# Fitting a minibinder to peptidoglycan-associated lipoprotein

How does a small protein grip a surface where nonpolar side chains lie among charges of both signs? It must displace water without stranding polar groups. That is the problem at this site on bacterial peptidoglycan-associated lipoprotein.

The target sequence: MQGYLQNEIGDRVYFETNKHNINSAAAFILESQANWLNSTPGFQIIIEGHCDERGTREYNLALGERRANSVKEFLVSLGVDSGRITTISYGKERPAADGSTSESWAENRRSVTVVGSE

The starting 69-residue binder: DDDEELEELVAVFRLALELAREFLAERGGGGDVDDLVREFVRLNRSLIKNDDQADVFALAFRYYRKYLQ

All structures, and all verdicts on whether binding rises, falls or holds, are computed rather than measured. Each mutant is made from the incumbent, the best design so far, and compared with it. Residues belong to the binder unless marked as the target's.

## L9N/E22R/D32P/V37A

Leu9, in helix 1, rests against target Asn18; the other three residues make no lasting contact. Do these substitutions leave binding unchanged?

No, predicted binding goes down, so the starting design stays. Asn9 lies against target Tyr59 instead, but the contacts do not explain the decline.

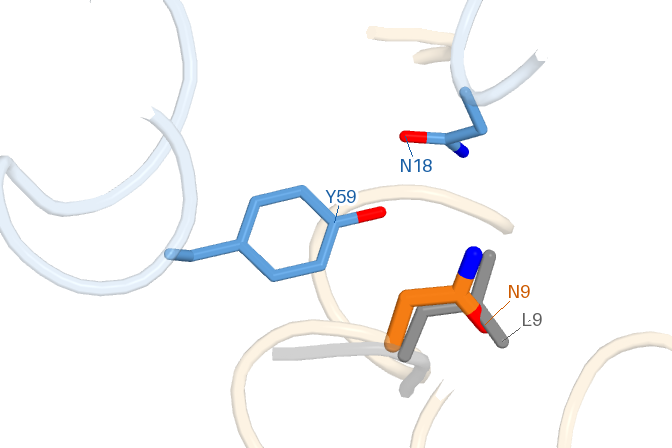
L9N near target Asn18 and Tyr59, with the old side chain gray, the new one orange and target residues blue. In every panel, a dashed line is a polar contact in that particular model; some don't hold up in repeat predictions, and the text doesn't count them.

## D2E/A58D

Neither Asp2 in helix 1 nor Ala58 in helix 3 steadily touches the target. Assume both are replaced. Is binding predicted to drop?

No, it is predicted to rise, making this the incumbent. Glu2 forms a salt bridge with target Arg54, and Asp58 with target Arg66. These charge pairs probably outweigh Tyr67's lost contact with target Leu61.

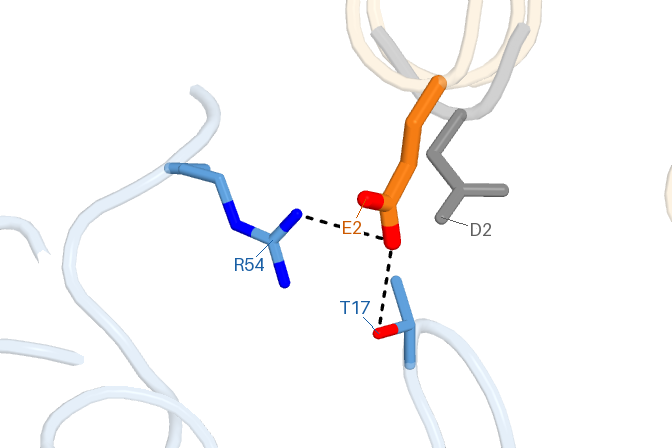
D2E near target Thr17 and Arg54.

## E2I/F13R

Glu2 pairs with target Arg54, while Phe13 in helix 1 covers target Glu58, Tyr59 and Ala62. Does E2I/F13R improve recognition?

No, predicted recognition worsens sharply, and no reliable complex emerges. Isoleucine cannot form a salt bridge, and arginine puts charge where a nonpolar ring sat; either could be responsible.

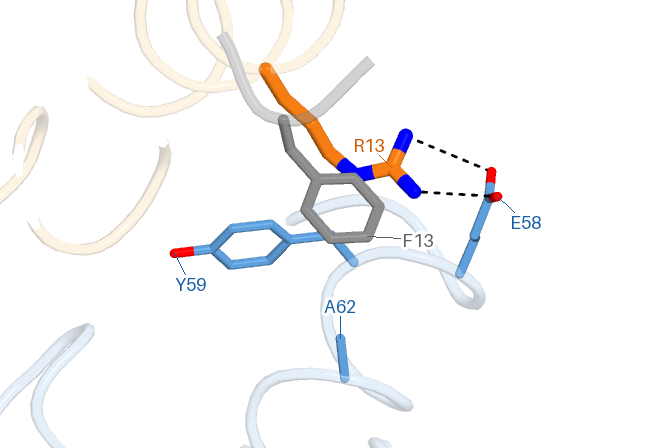
F13R near target Glu58, Tyr59 and Ala62.

## L9N/R14E/D52E/Y63F

Leu9 touches target Asn18, and Arg14 has no steady partner. In helix 3, Asp52 pairs with target Lys19 and Tyr63 covers target Glu58, Leu61 and Ala62. Would these substitutions make the binder better?

Probably, yes, and all four carry forward. Asn9 hydrogen-bonds to target Tyr59, while Glu52 and Phe63 keep their predecessors' partners. Glu2, Asp3 and Asp55 gain contacts with target Thr17, Arg54 and His20, respectively. Together these may offset Asp58's lost salt bridge and Glu14's proximity to the like-charged target Glu58.

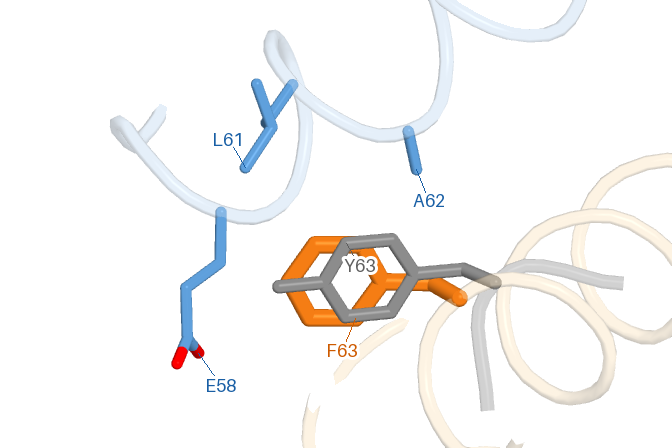
Y63F near target Glu58, Leu61 and Ala62.

## K49E/D51P

Lys49 in a loop and Asp51 in helix 3 have no steady target partners. Does replacing them leave binding unchanged?

No, predicted binding falls, and the incumbent stays. Neither new residue engages the target, so contacts offer no explanation.

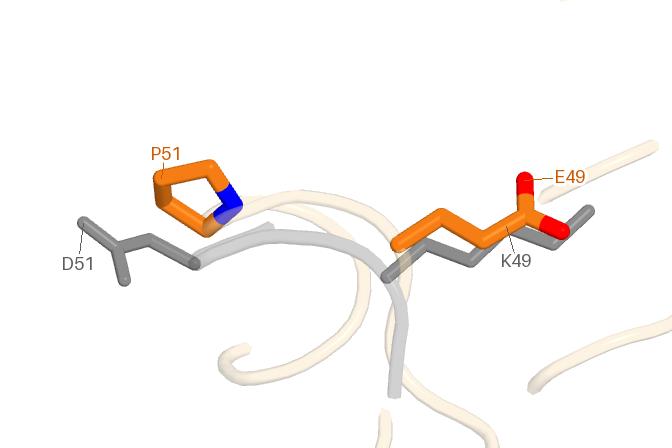
K49E and D51P, with no target residue near enough to draw.

## E5D/G29S/F63Y

Glu5 in helix 1 grazes target Asn18, loop residue Gly29 has no partner, and Phe63 covers target Glu58, Leu61 and Ala62. Assume all three change. Is binding predicted to drop?

Yes, steeply. Tyr63 keeps the ring's contacts, but Asp5 has no steady partner and Glu52 loses target Lys19. That broken salt bridge may contribute.

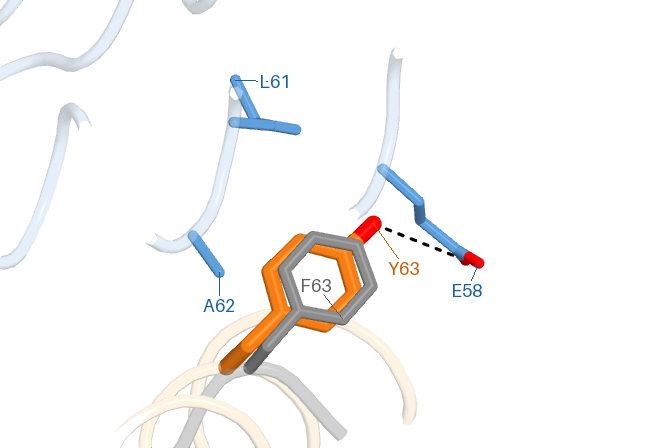
F63Y near target Glu58, Leu61 and Ala62.

## L6D/N9F/E52D

Leu6 in helix 1 leans on target Arg54, Asn9 hydrogen-bonds to target Tyr59, and Glu52 pairs with target Lys19. Does this mutant recognize the target better?

No, modelled recognition is much worse. Asp6 bonds with target Asn18 and Arg54, and Asp52 keeps its salt bridge. However, Phe9 cannot make the hydrogen bond, Glu2 no longer rests on target Thr17, and Asp3 loses target Arg54. The new contacts may come at the expense of better ones.

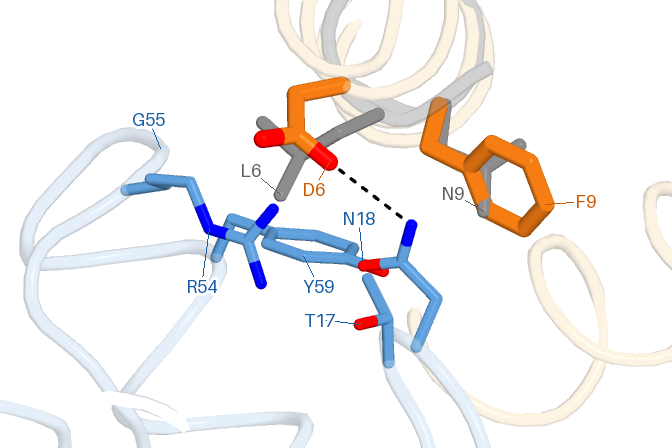
L6D and N9F near target Thr17, Asn18, Arg54, Gly55 and Tyr59.

## L17F/D55S/L59F

Leu17 in helix 1 brushes target Glu58. In helix 3, Asp55 hydrogen-bonds to target His20 and Leu59 lies against target Arg66. Would these substitutions help?

Probably not; the mutant looks far worse and cannot be placed reliably. Two larger rings might crowd the interface, or serine might be too short for the hydrogen bond.

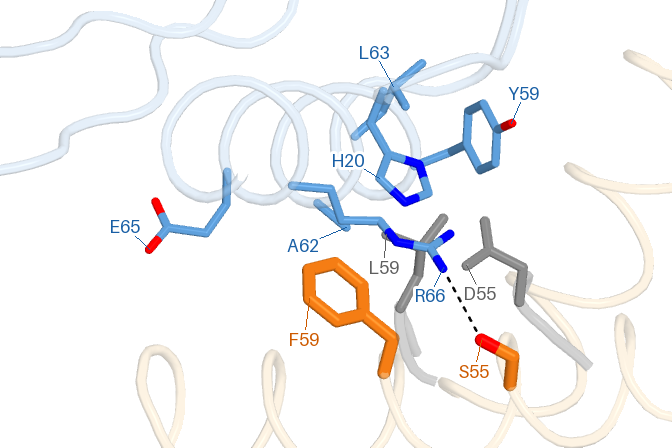
L59F and D55S near target His20, Tyr59, Ala62, Leu63, Glu65 and Arg66.

## N9I/E14Q

Asn9 hydrogen-bonds to target Tyr59, and Glu14 sits near target Glu58. Does N9I/E14Q leave binding unchanged?

No, predicted binding goes down. Gln14 removes the like-charge pairing and Ile9 touches target Asn18 and Tyr59, but the hydrogen bond disappears. Glu2 also loses target Thr17, and Asp3 target Arg54. These losses plausibly outweigh the relief.

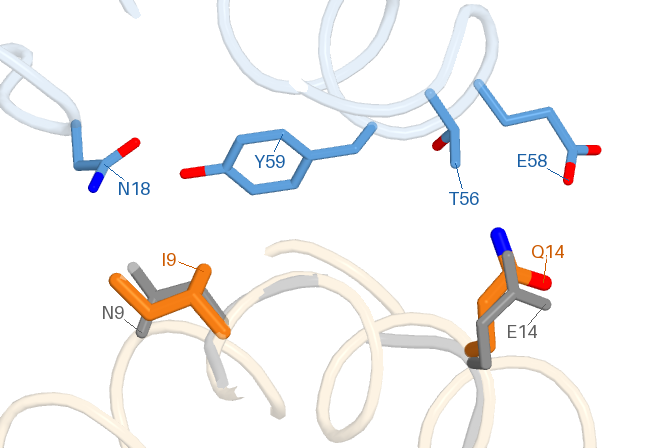
N9I and E14Q near target Asn18, Thr56, Glu58 and Tyr59.

## N9L/L59M/F63Y/K66H

Asn9 bonds to target Tyr59. Along helix 3, Leu59 meets target Arg66, Phe63 covers target Glu58, Leu61 and Ala62, and Lys66 pairs with target Glu65. Suppose all four change. Is binding predicted to drop?

No, it is predicted to stay about level, and the incumbent remains. Leu9 loses the hydrogen bond and His66 the salt bridge. In possible compensation, Met59 spreads across target Tyr59, Ala62, Leu63 and Arg66, while Asp55 and Asp58 both pair with that arginine.

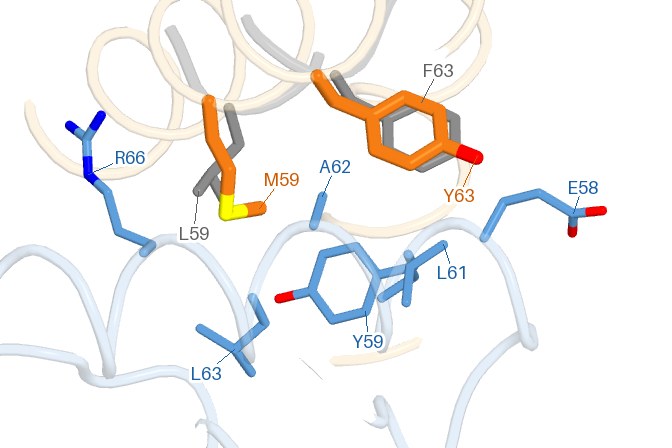
L59M and F63Y near target Glu58, Tyr59, Leu61, Ala62, Leu63 and Arg66.

## L6D/V10K/F63Y

Leu6 touches target Arg54, Val10 in helix 1 touches target Tyr59, and Phe63 covers target Glu58, Leu61 and Ala62. Do these substitutions improve recognition?

No, predicted recognition deteriorates badly, leaving no dependable bound structure. Since Tyr63 fits in other designs, charging two nonpolar contact positions is the likelier cause.

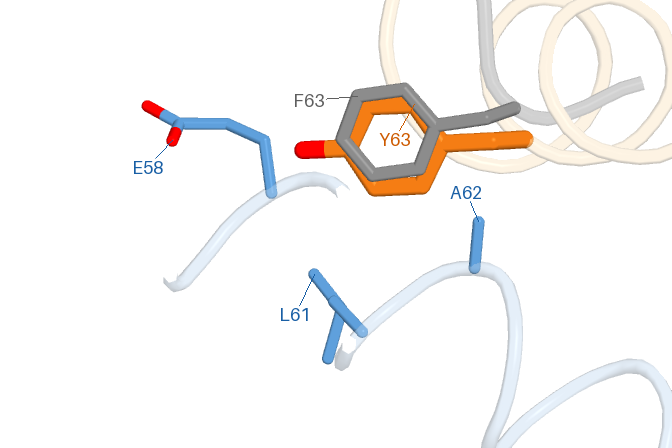
F63Y near target Glu58, Leu61 and Ala62.

## D3H/D55S

Asp3 in helix 1 pairs with target Arg54, and Asp55 hydrogen-bonds to target His20. Would D3H/D55S make a better binder?

Probably not; it looks much worse. His3 has no steady partner and Ser55 only grazes the target histidine, suggesting that at least one of the two acids matters.

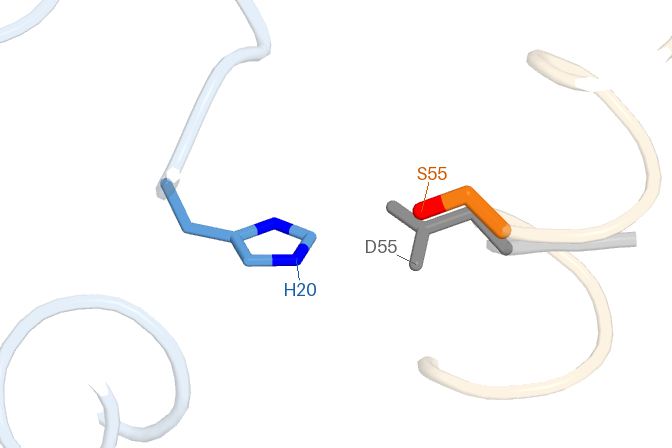
D55S near target His20.

## E52Y/F63W

Glu52 pairs with target Lys19, while Phe63 rests on target Glu58, Leu61 and Ala62. Does E52Y/F63W leave binding unchanged?

No, predicted binding plunges. Trp63 adds a hydrogen bond to target Glu58 and reaches target Glu65, but Tyr52 loses the salt bridge, and Asn9 and Asp55 lose their hydrogen bonds. The larger ring apparently cannot make up for these losses.

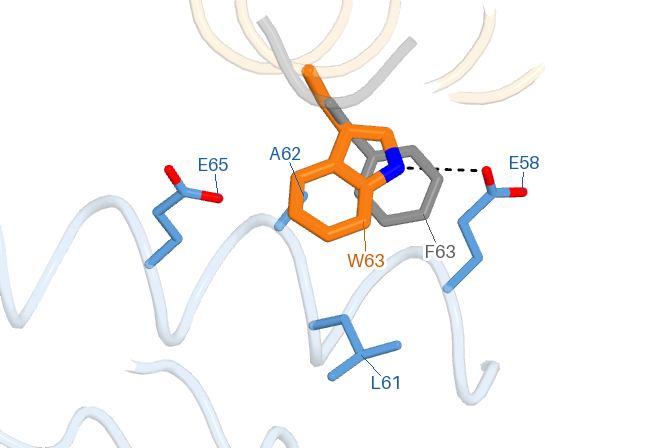
F63W near target Glu58, Leu61, Ala62 and Glu65.

## D3E/A11R/F63Y

Asp3 pairs with target Arg54, Ala11 in helix 1 has no partner, and Phe63 covers target Glu58, Leu61 and Ala62. Assume these substitutions are introduced. Is binding predicted to drop?

No, it is predicted to rise, and this mutant becomes the incumbent. Tyr63 keeps the same neighbors, while neither Glu3 nor Arg11 steadily engages the target. The contacts leave the gain unexplained.

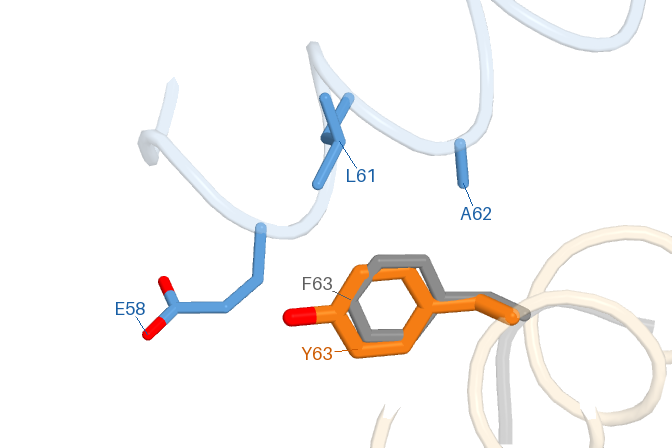
F63Y near target Glu58, Leu61 and Ala62.

## E2P/E3L/F13Y/L59V

Glu2 bonds with target Thr17 and Arg54, and Glu3 has no partner. Phe13 covers target Glu58, Tyr59 and Ala62; Leu59 touches target Ala62 and Arg66. Does changing all four improve recognition?

No, computed recognition is far poorer, with no trustworthy placement. Losing Glu2's bonds or disturbing the nonpolar fit at 13 or 59 could each contribute.

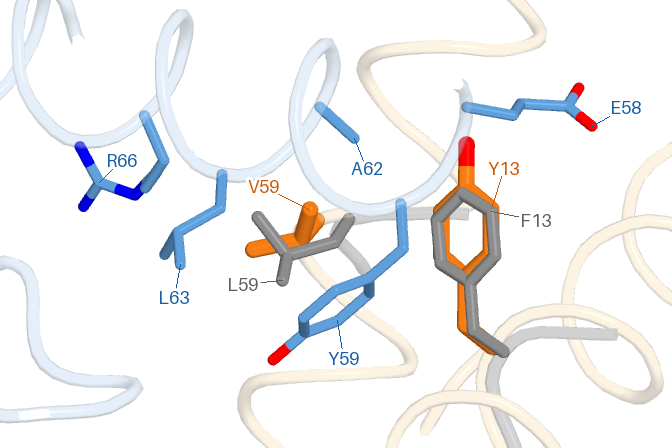
F13Y and L59V near target Glu58, Tyr59, Ala62, Leu63 and Arg66.

## E2T/E3I/N9I

Glu2 holds target Thr17 and Arg54, Glu3 is unpaired, and Asn9 bonds to target Tyr59. Would these substitutions improve the binder?

Probably not; it looks far worse. Thr2 and Ile3 make no lasting contact, and Ile9 touches target Asn18 and Tyr59 without hydrogen bonding. The lost polar anchors are a likely cause.

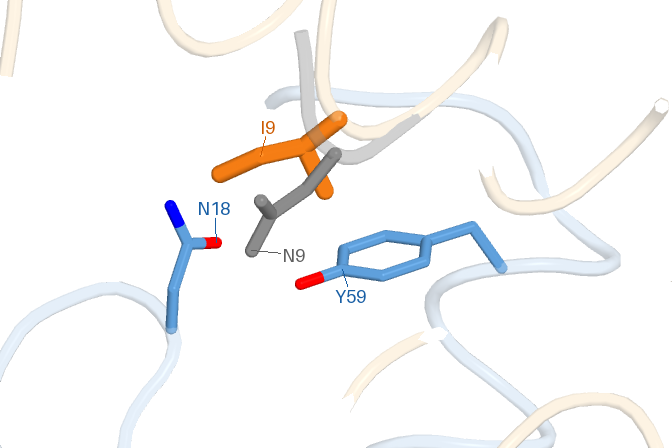
N9I near target Asn18 and Tyr59.

## What the target wants

The best design carries D2E/D3E/L9N/A11R/R14E/D52E/A58D. Its interface is modelled with confidence, and it is predicted to bind far better than the start.

Its sequence: DEEEELEENVRVFELALELAREFLAERGGGGDVDDLVREFVRLNRSLIKNDEQADVFDLAFRYYRKYLQ

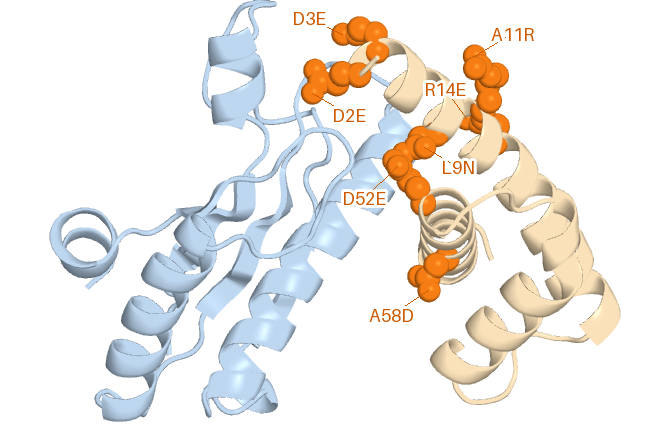
The final complex, with the target pale blue, the binder pale orange and side chains that differ from the start as orange spheres.

The predictions favor a nonpolar center: Leu6, Val10 and Phe13 around target Tyr59, leucine or perhaps methionine at binder position 59 against target Ala62 and Arg66, and tyrosine or phenylalanine at binder position 63 over target Leu61 and Ala62.

Around it, they favor matched polar partners: Glu2 for target Thr17 and Arg54, Asn9 for target Tyr59, an acid at 52 for target Lys19, and Asp55 for target His20. Lys66 pairs with target Glu65, although one mutant replaces both it and Asn9 at little predicted cost.

They disfavor mutants that put charge at binder positions 6, 10 or 13, remove the acids at 2, 52 or 55, or introduce Ile9, Phe9, Phe59 or Trp63. Because every mutant combines substitutions, each of these preferences remains an inference.